A minibinder against Veillonella nucleoside triphosphatase NudI

The binder covers a mixed surface on NudI, a nucleoside triphosphatase from Veillonella. Strands and neighbouring helices form a largely hydrophobic patch, bordered by an acidic loop and a stretch rich in basic residues.

Target sequence: MFIRQNTKVRKQRSLPPRTRRKPRMGMSVKCMIFCDGDVLLLQKKDREGLRPWEFPGGGLEFGEDLHDAALREVREETGLTVELLDVAGLWSYKRTKLQFLTGVIFIAKATNRNVILSDEHTDFAWVKPVDFHKYRLQESLRQALERIQMSNERGQELRQYFVETFK

The binder has 82 residues and three helices, and it meets the target mainly through helices 1 and 3.

Starting sequence: MDIPMSKEERKKFNLKIYNIYQDFAEEIKNGDLDDEELEEIVEELKEIAENVSDSRAKYNVKLMTLIMKLRYEEMKKSVEEN

Predicted starting complex, target first:
């Protein structure tokens, strides 16, 4: 048992008077939703001529945990109720110079394919993972999927981190 | 033993975890976070997880801790490559 030594002095600097431009590093969730071997992709509204595809998901709201956020975002964006089964991996991206998003991709299961889109998305598709290359994926998602696909080792690393942290 | 929190208790608990995450996020952004500081944050979260009886809350703290550790390692890799 080690005595906690908290001798590091954190520098507390007054921020510039920019009341509405605080840097943030957000926490978000995404869901890889399976139904009968197909995965749900949603197409984002056009932005600068791009309509990339992504997994359902979004940021945590005040007072939520990761599970509540995942189930809420899926219901809001797709009308589906899903069962969260596991964590597939991590994803992150820099939204602006002042905002980073980091979070998890859950593996989830749906019992039906009846999607009702919100106004945030223009289309949806149920896609076999081997066919993802036919879709223009959001770049942060594409990178996360490469890490997941290339990384049975990466999956083992996540489990190892969990075990080492919470023996 | 799993002793579920009330809704009010869980909300307060989630806010505590959220605040720890926000401090972590500030330190990452400011370049102030190093291995020792991350270890201190992780140990704080481990104590929180060990002392909460609500199994869902415990699982979520563990998952949040994992996210922070992996985000830190990703940040370190990015800095070393530049």
């Amino acid at each position: 048992m080690f005595i906690r030594q908290n001798t590091k002095v954190r520098k507390q600097r007054s921020l510039p008077p920019r009341t509405r431009r605080k840097p943030r590093m957000g926490m978000s969730v995404k869901c890889m939703i399976f139904c009968d071997g197909d995965v749900l992709l949603l197409q984002k509204k056009d932005r600068e001529g791009l309509r990339p595809w992504e997994f359902p998901g979004g940021g945590l709201e005040f007072g939520e945990d990761l599970h509540d956020a995942a189930l809420r975002e899926v219901r809001e964006e797709t009308g589906l109720t899903v069962e969260l089964l596991d964590v597939a991996g991590l994803w992150s991206y820099k939204r602006t110079k002042l905002q980073f998003l980091t979070g998890v991709i859950f593996i989830a299961k749906a019992t039906n394919r009846n999607v009702i889109l919100s106004d945030e998305h223009t289309d949806f598709a149920w896609v076999k993972p081997v066919d993802f290359h036919k879709y223009r994926l959001q770049e942060s998602l594409r990178q996360a999927l490469e890490r997941i696909q290339m990384s049975n080792e990466r999956g083992q690393e996540l489990r190892q981190y969990f075990v080492e942290t919470f023996k | 033993m799993d002793i579920p929190m009330s809704k009010e208790e869980r909300k307060k608990f989630n806010l505590k975890i959220y605040n720890i995450y926000q401090d972590f996020a500030e330190e990452i952004k400011n370049g102030d976070l190093d291995d020792e500081e991350l270890e201190e944050i992780v140990e704080e979260l481990k104590e929180i997880a060990e002392n909460v009886s609500d199994s869902r809350a415990k699982y979520n703290v563990k998952l949040m801790t994992l996210i922070m550790k992996l985000r830190y390692e990703e940040m370190k890799k990015s800095v070393e490559e530049n």

All structures and binding effects described here are computed, not measured. Each variant is made from and compared with the baseline, the best design so far.

1. D34→E lengthens a binder loop residue that has no steady contact with the target. Predicted affinity is about the same, and the baseline stays. The pose shifts, but glutamate finds no partner either, which probably explains why the extra length matters little.

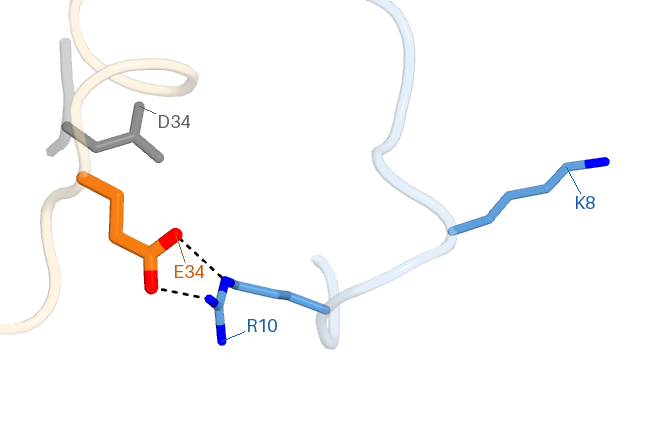
D34→E, with the old side chain in gray, the new one in orange and target K8 and R10 in blue. Throughout, dashed lines are the polar contacts of just the one model drawn; a bond that most other predictions lack is treated as absent in the text.

2. E27→L replaces an acid on helix 1 that also lacks a lasting target contact. Predicted affinity holds level, so the change is not kept. Binder Y18 meets target M25 in a shifted pose, but the leucine itself appears to have nothing to bury against.

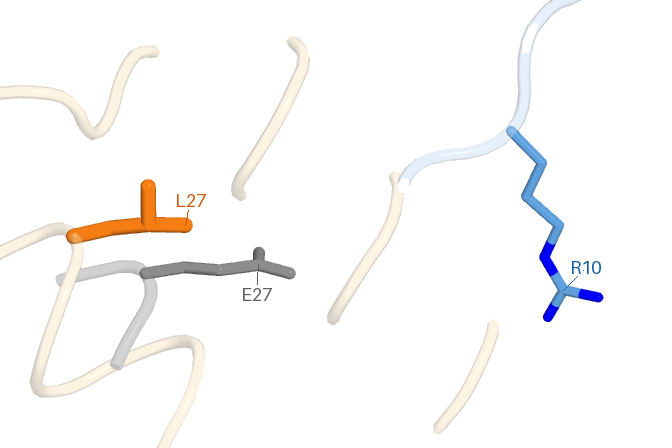
E27→L, shown with target R10.

3. L63→F enlarges a helix 3 residue that rests against target L66, V87 and F106. Predicted affinity decreases, and leucine stays. The ring keeps target L66 and V87 and trades F106 for V104 and L158. The binder shifts, suggesting that the extra bulk fits this hydrophobic patch less comfortably.

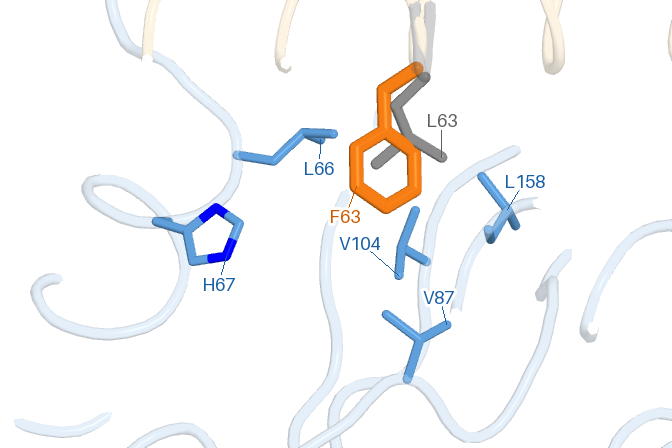
L63→F, with the old binder overlaid on the new pose, beside target L66, V87, V104 and L158.

4. N60→V alters a helix 3 asparagine that touches target D65 and hydrogen-bonds to the backbone of target L66. The variant is set aside because predicted affinity decreases. Valine still touches D65, but its side chain cannot form the hydrogen bond, the likely source of the loss.

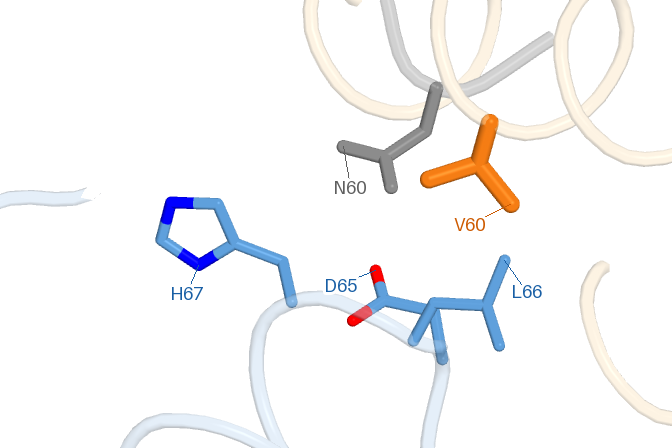
N60→V beside target D65, L66 and H67.

5. I67→R puts a charge on helix 3 where isoleucine lies against target M27 and V104. Predicted affinity decreases sharply, and the baseline stands. The variant cannot be placed reliably on the target, so its contacts are unknown. A plausible cause is the cost of burying a long, charged side chain among hydrophobic ones.

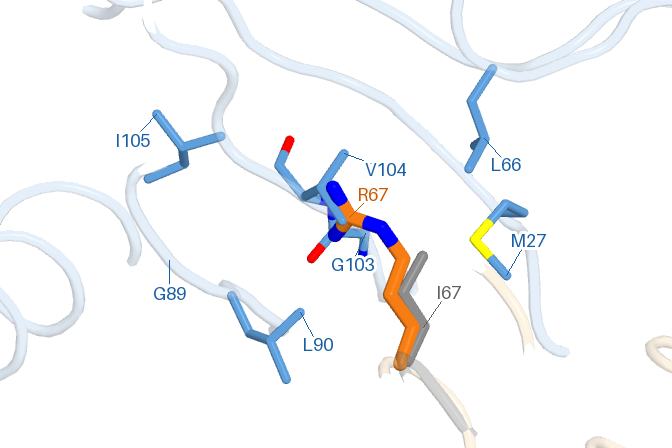
I67→R, overlaid on the baseline pose, with target M27, L66, L90 and V104.

6. K46→I replaces a helix 2 lysine that touches target T165 and F166 and hydrogen-bonds to the T165 backbone. There is little movement in predicted affinity, and lysine remains. Isoleucine keeps both packing contacts without the hydrogen bond, which suggests that this bond contributes little.

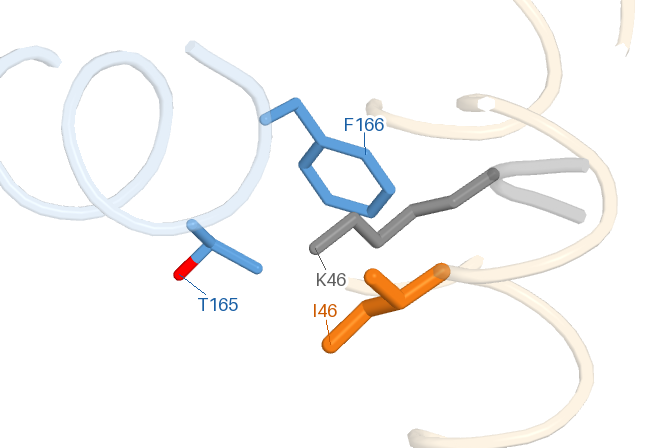
K46→I beside target T165 and F166.

7. L15→E puts an acid on helix 1 where leucine leans on target F62. Predicted affinity increases, and this variant becomes the baseline. Glutamate still touches F62, and in the shifted pose binder Y18 joins it, while binder I67 moves from target V104 to L90. The benefit may come from this reseating, since no salt bridge appears.

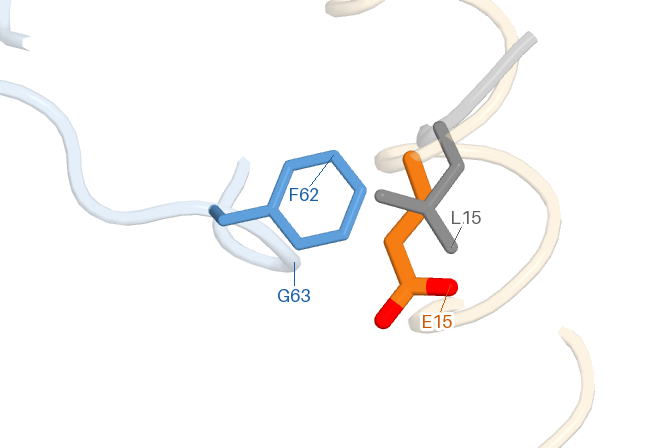
L15→E beside target F62 and G63.

8. N14→D changes a helix 1 amide that hydrogen-bonds to the backbone of target G63 and lies along G63, E64 and D65. A large decrease in predicted affinity follows, so asparagine stays. Aspartate keeps only the packing against G63. It cannot donate a side-chain hydrogen bond, and the acidic loop probably repels it.

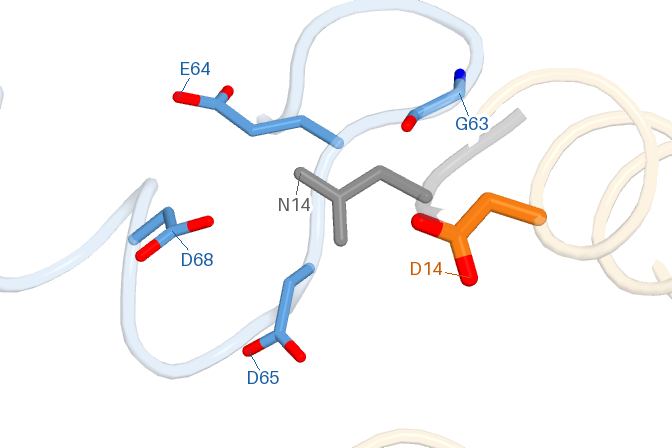
N14→D with target G63, E64, D65 and D68.

9. K29→E reverses the charge of a helix 1 residue that, in the current baseline, only grazes target L98. Predicted affinity increases, and the change is carried forward. Glutamate lightly brushes target P23 and R24. Such faint contacts explain little, although a negative charge may suit this basic stretch.

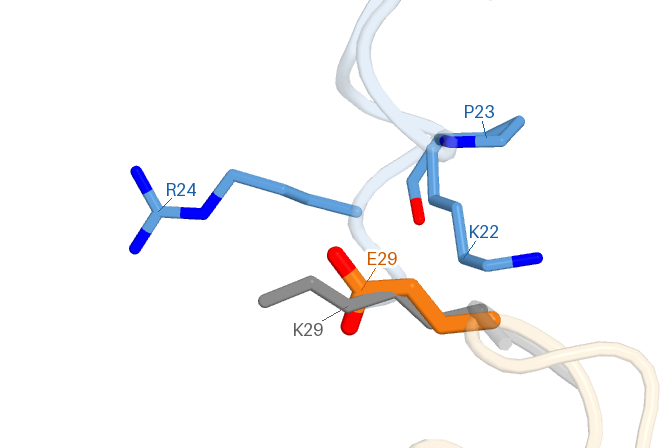
K29→E, with the old binder overlaid on the new pose, near target K22, P23 and R24.

10. E44→M replaces a helix 2 acid with no steady target partner. Here predicted affinity decreases, and the change is dropped. Methionine reaches target M1 and other contacts form, but binder N14 loses target D65, and binder Y18 loses target L60 and E61. The new contacts may not repay the looser hold on the acidic loop.

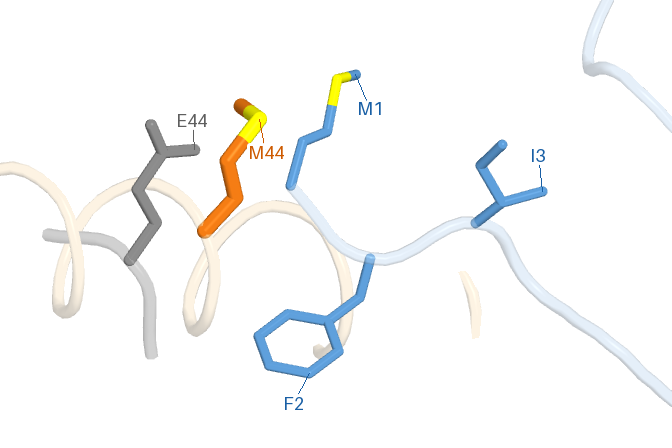
E44→M with target M1, F2 and I3.

11. K11→L and R56→H come together. On helix 1, K11 skims target G63, while on helix 3, R56 forms salt bridges with target D65 and D68 and touches H67. Predicted affinity decreases steeply, and neither change is kept. Leucine rests on G63, and histidine touches D65 and H67 without either salt bridge. Losing those bridges is a likely cause, though the two changes cannot be separated.

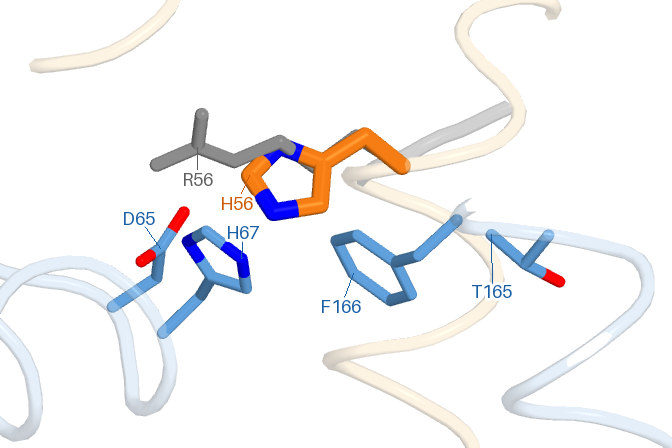
R56→H, with the old binder overlaid on the new pose, alongside target D65, H67, T165 and F166.

12. R56→E and K62→F both alter helix 3, where R56 pairs with target D65 and D68, and K62 lies against target F162 and F166. Predicted affinity decreases, leaving the baseline in place. Neither new residue holds a steady contact. Repulsion from the target's acids, lost packing against its aromatic rings, or both could be responsible.

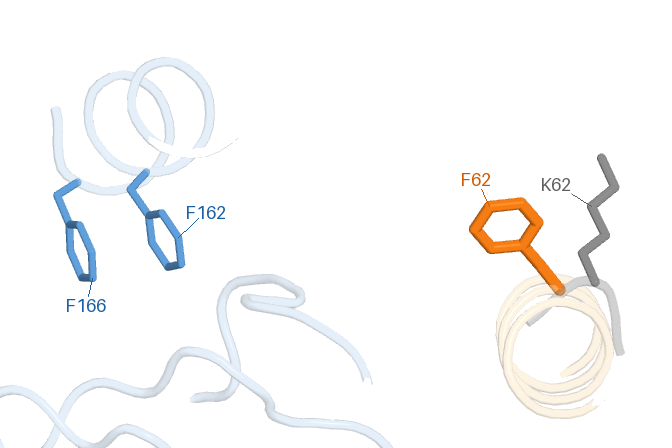
K62→F with target F162 and F166.

13. E15→I replaces the binder glutamate that touches target F62. The decrease in predicted affinity is large, and glutamate stays. Isoleucine leaves F62 and only just reaches target G63, while binder Y18 loses target L60 and E61. Both leucine and isoleucine rank below glutamate here, perhaps because glutamate helps seat helix 1 along this loop.

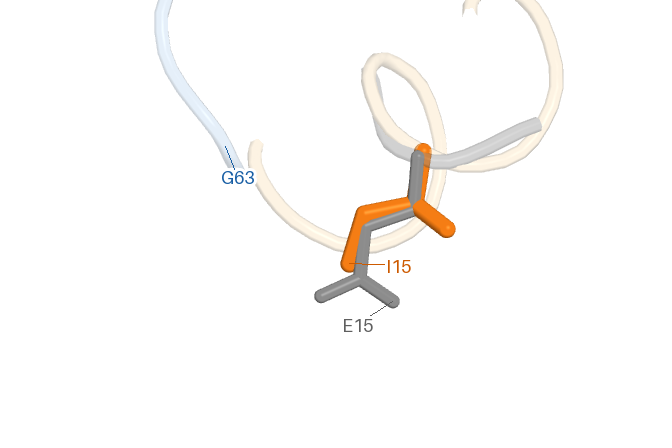
E15→I, with the old binder overlaid on the new pose, near target G63.

14. A25→L and N60→Y enlarge two binder residues. A25 on helix 1 makes glancing contact with target M25, and N60 touches target D65 and bonds to the L66 backbone. With both changes predicted affinity decreases, so the pair is discarded. Leucine meets target R24, and tyrosine lies against D65 and L66 without the hydrogen bond. That loss echoes N60→V, although the leucine or the shifted pose may also contribute.

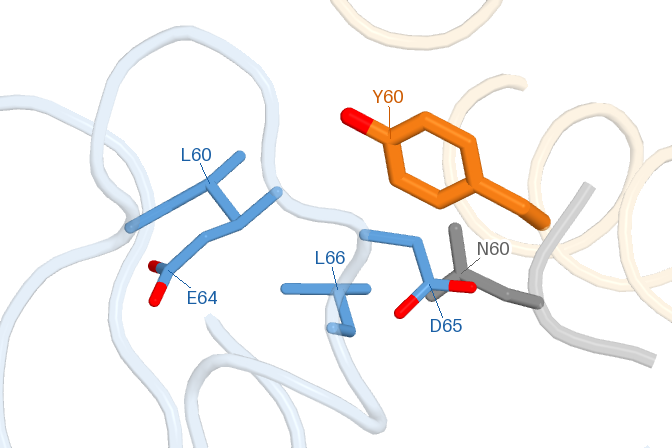
N60→Y among target L60, E64, D65 and L66.

15. Q22→S shortens a helix 1 residue with no steady contact, and I67→L reshapes the side chain now nestled against target M27, L90, T102 and G103. Predicted affinity increases, and both changes enter the baseline. Serine grazes target M25, and leucine keeps the same partners as isoleucine. Binder Y18 gains contact with M25, and binder R71 hydrogen-bonds to its backbone. A closer fit around M25 may explain the gain, but neither change can be credited alone.

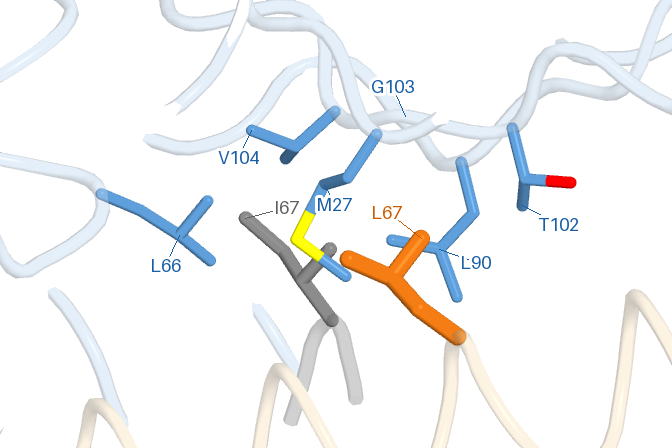
I67→L among target M27, L90, T102 and G103.

16. K11→R keeps the positive charge on a helix 1 residue that scarcely reaches target G63. Predicted affinity is essentially unchanged, and lysine is retained. Arginine makes the same marginal contact, so its larger head group seems to add nothing.

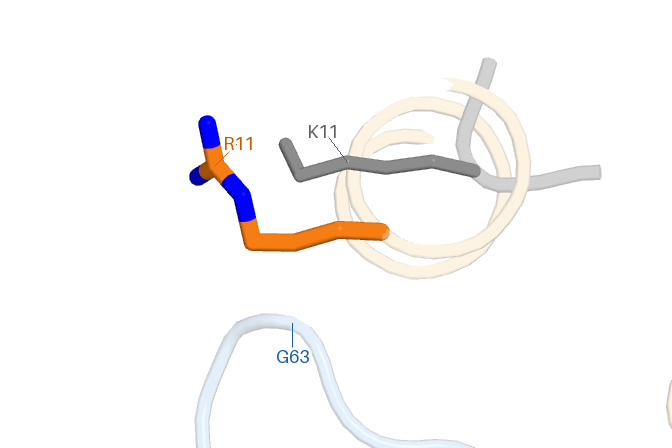
K11→R near target G63.

The best design is variant 15, which carries L15→E, Q22→S, K29→E and I67→L. Its predicted affinity is far higher than that of the start, and its interface is modelled with confidence.

Final sequence: MDIPMSKEERKKFNEKIYNIYSDFAEEIENGDLDDEELEEIVEELKEIAENVSDSRAKYNVKLMTLLMKLRYEEMKKSVEEN

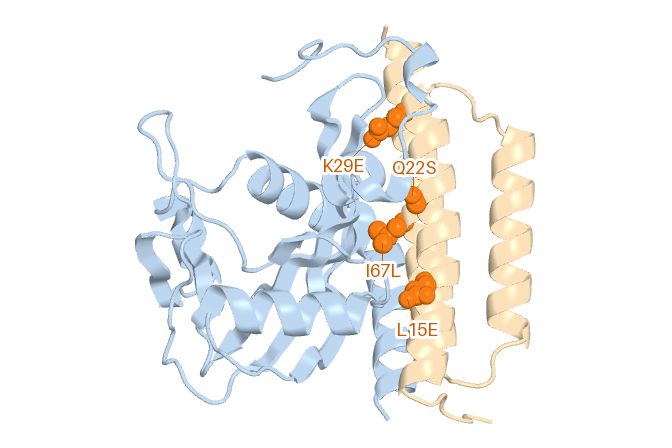
The whole final complex, with the target in pale blue, the binder in pale orange and the side chains that differ from the start as orange spheres.

Against this target, the predictions favor an aliphatic face on helix 3. Binder L63, M64, L67 and L70 cover the patch around target M27, L66, L90 and T102. Beside that face, they favor precise polar contacts: asparagines at binder positions 14 and 60 to hydrogen-bond to the target backbone, and probably arginine at 56 to pair with target D65 and D68, although that position changes only in paired variants. On helix 1, binder Y18 and Y21 lie against target M25, and glutamate is preferred at 15, beside target F62, and at 29, which touches target Q99 in the final model.

The predictions disfavor arginine at binder position 67, phenylalanine at 63, aspartate at 14, branched hydrophobic residues at 15, methionine at 44 and replacements that give up the hydrogen bond at 60. They favor keeping the binder seated on the hydrophobic patch and the acidic loop over reaching for extra contacts at the rim.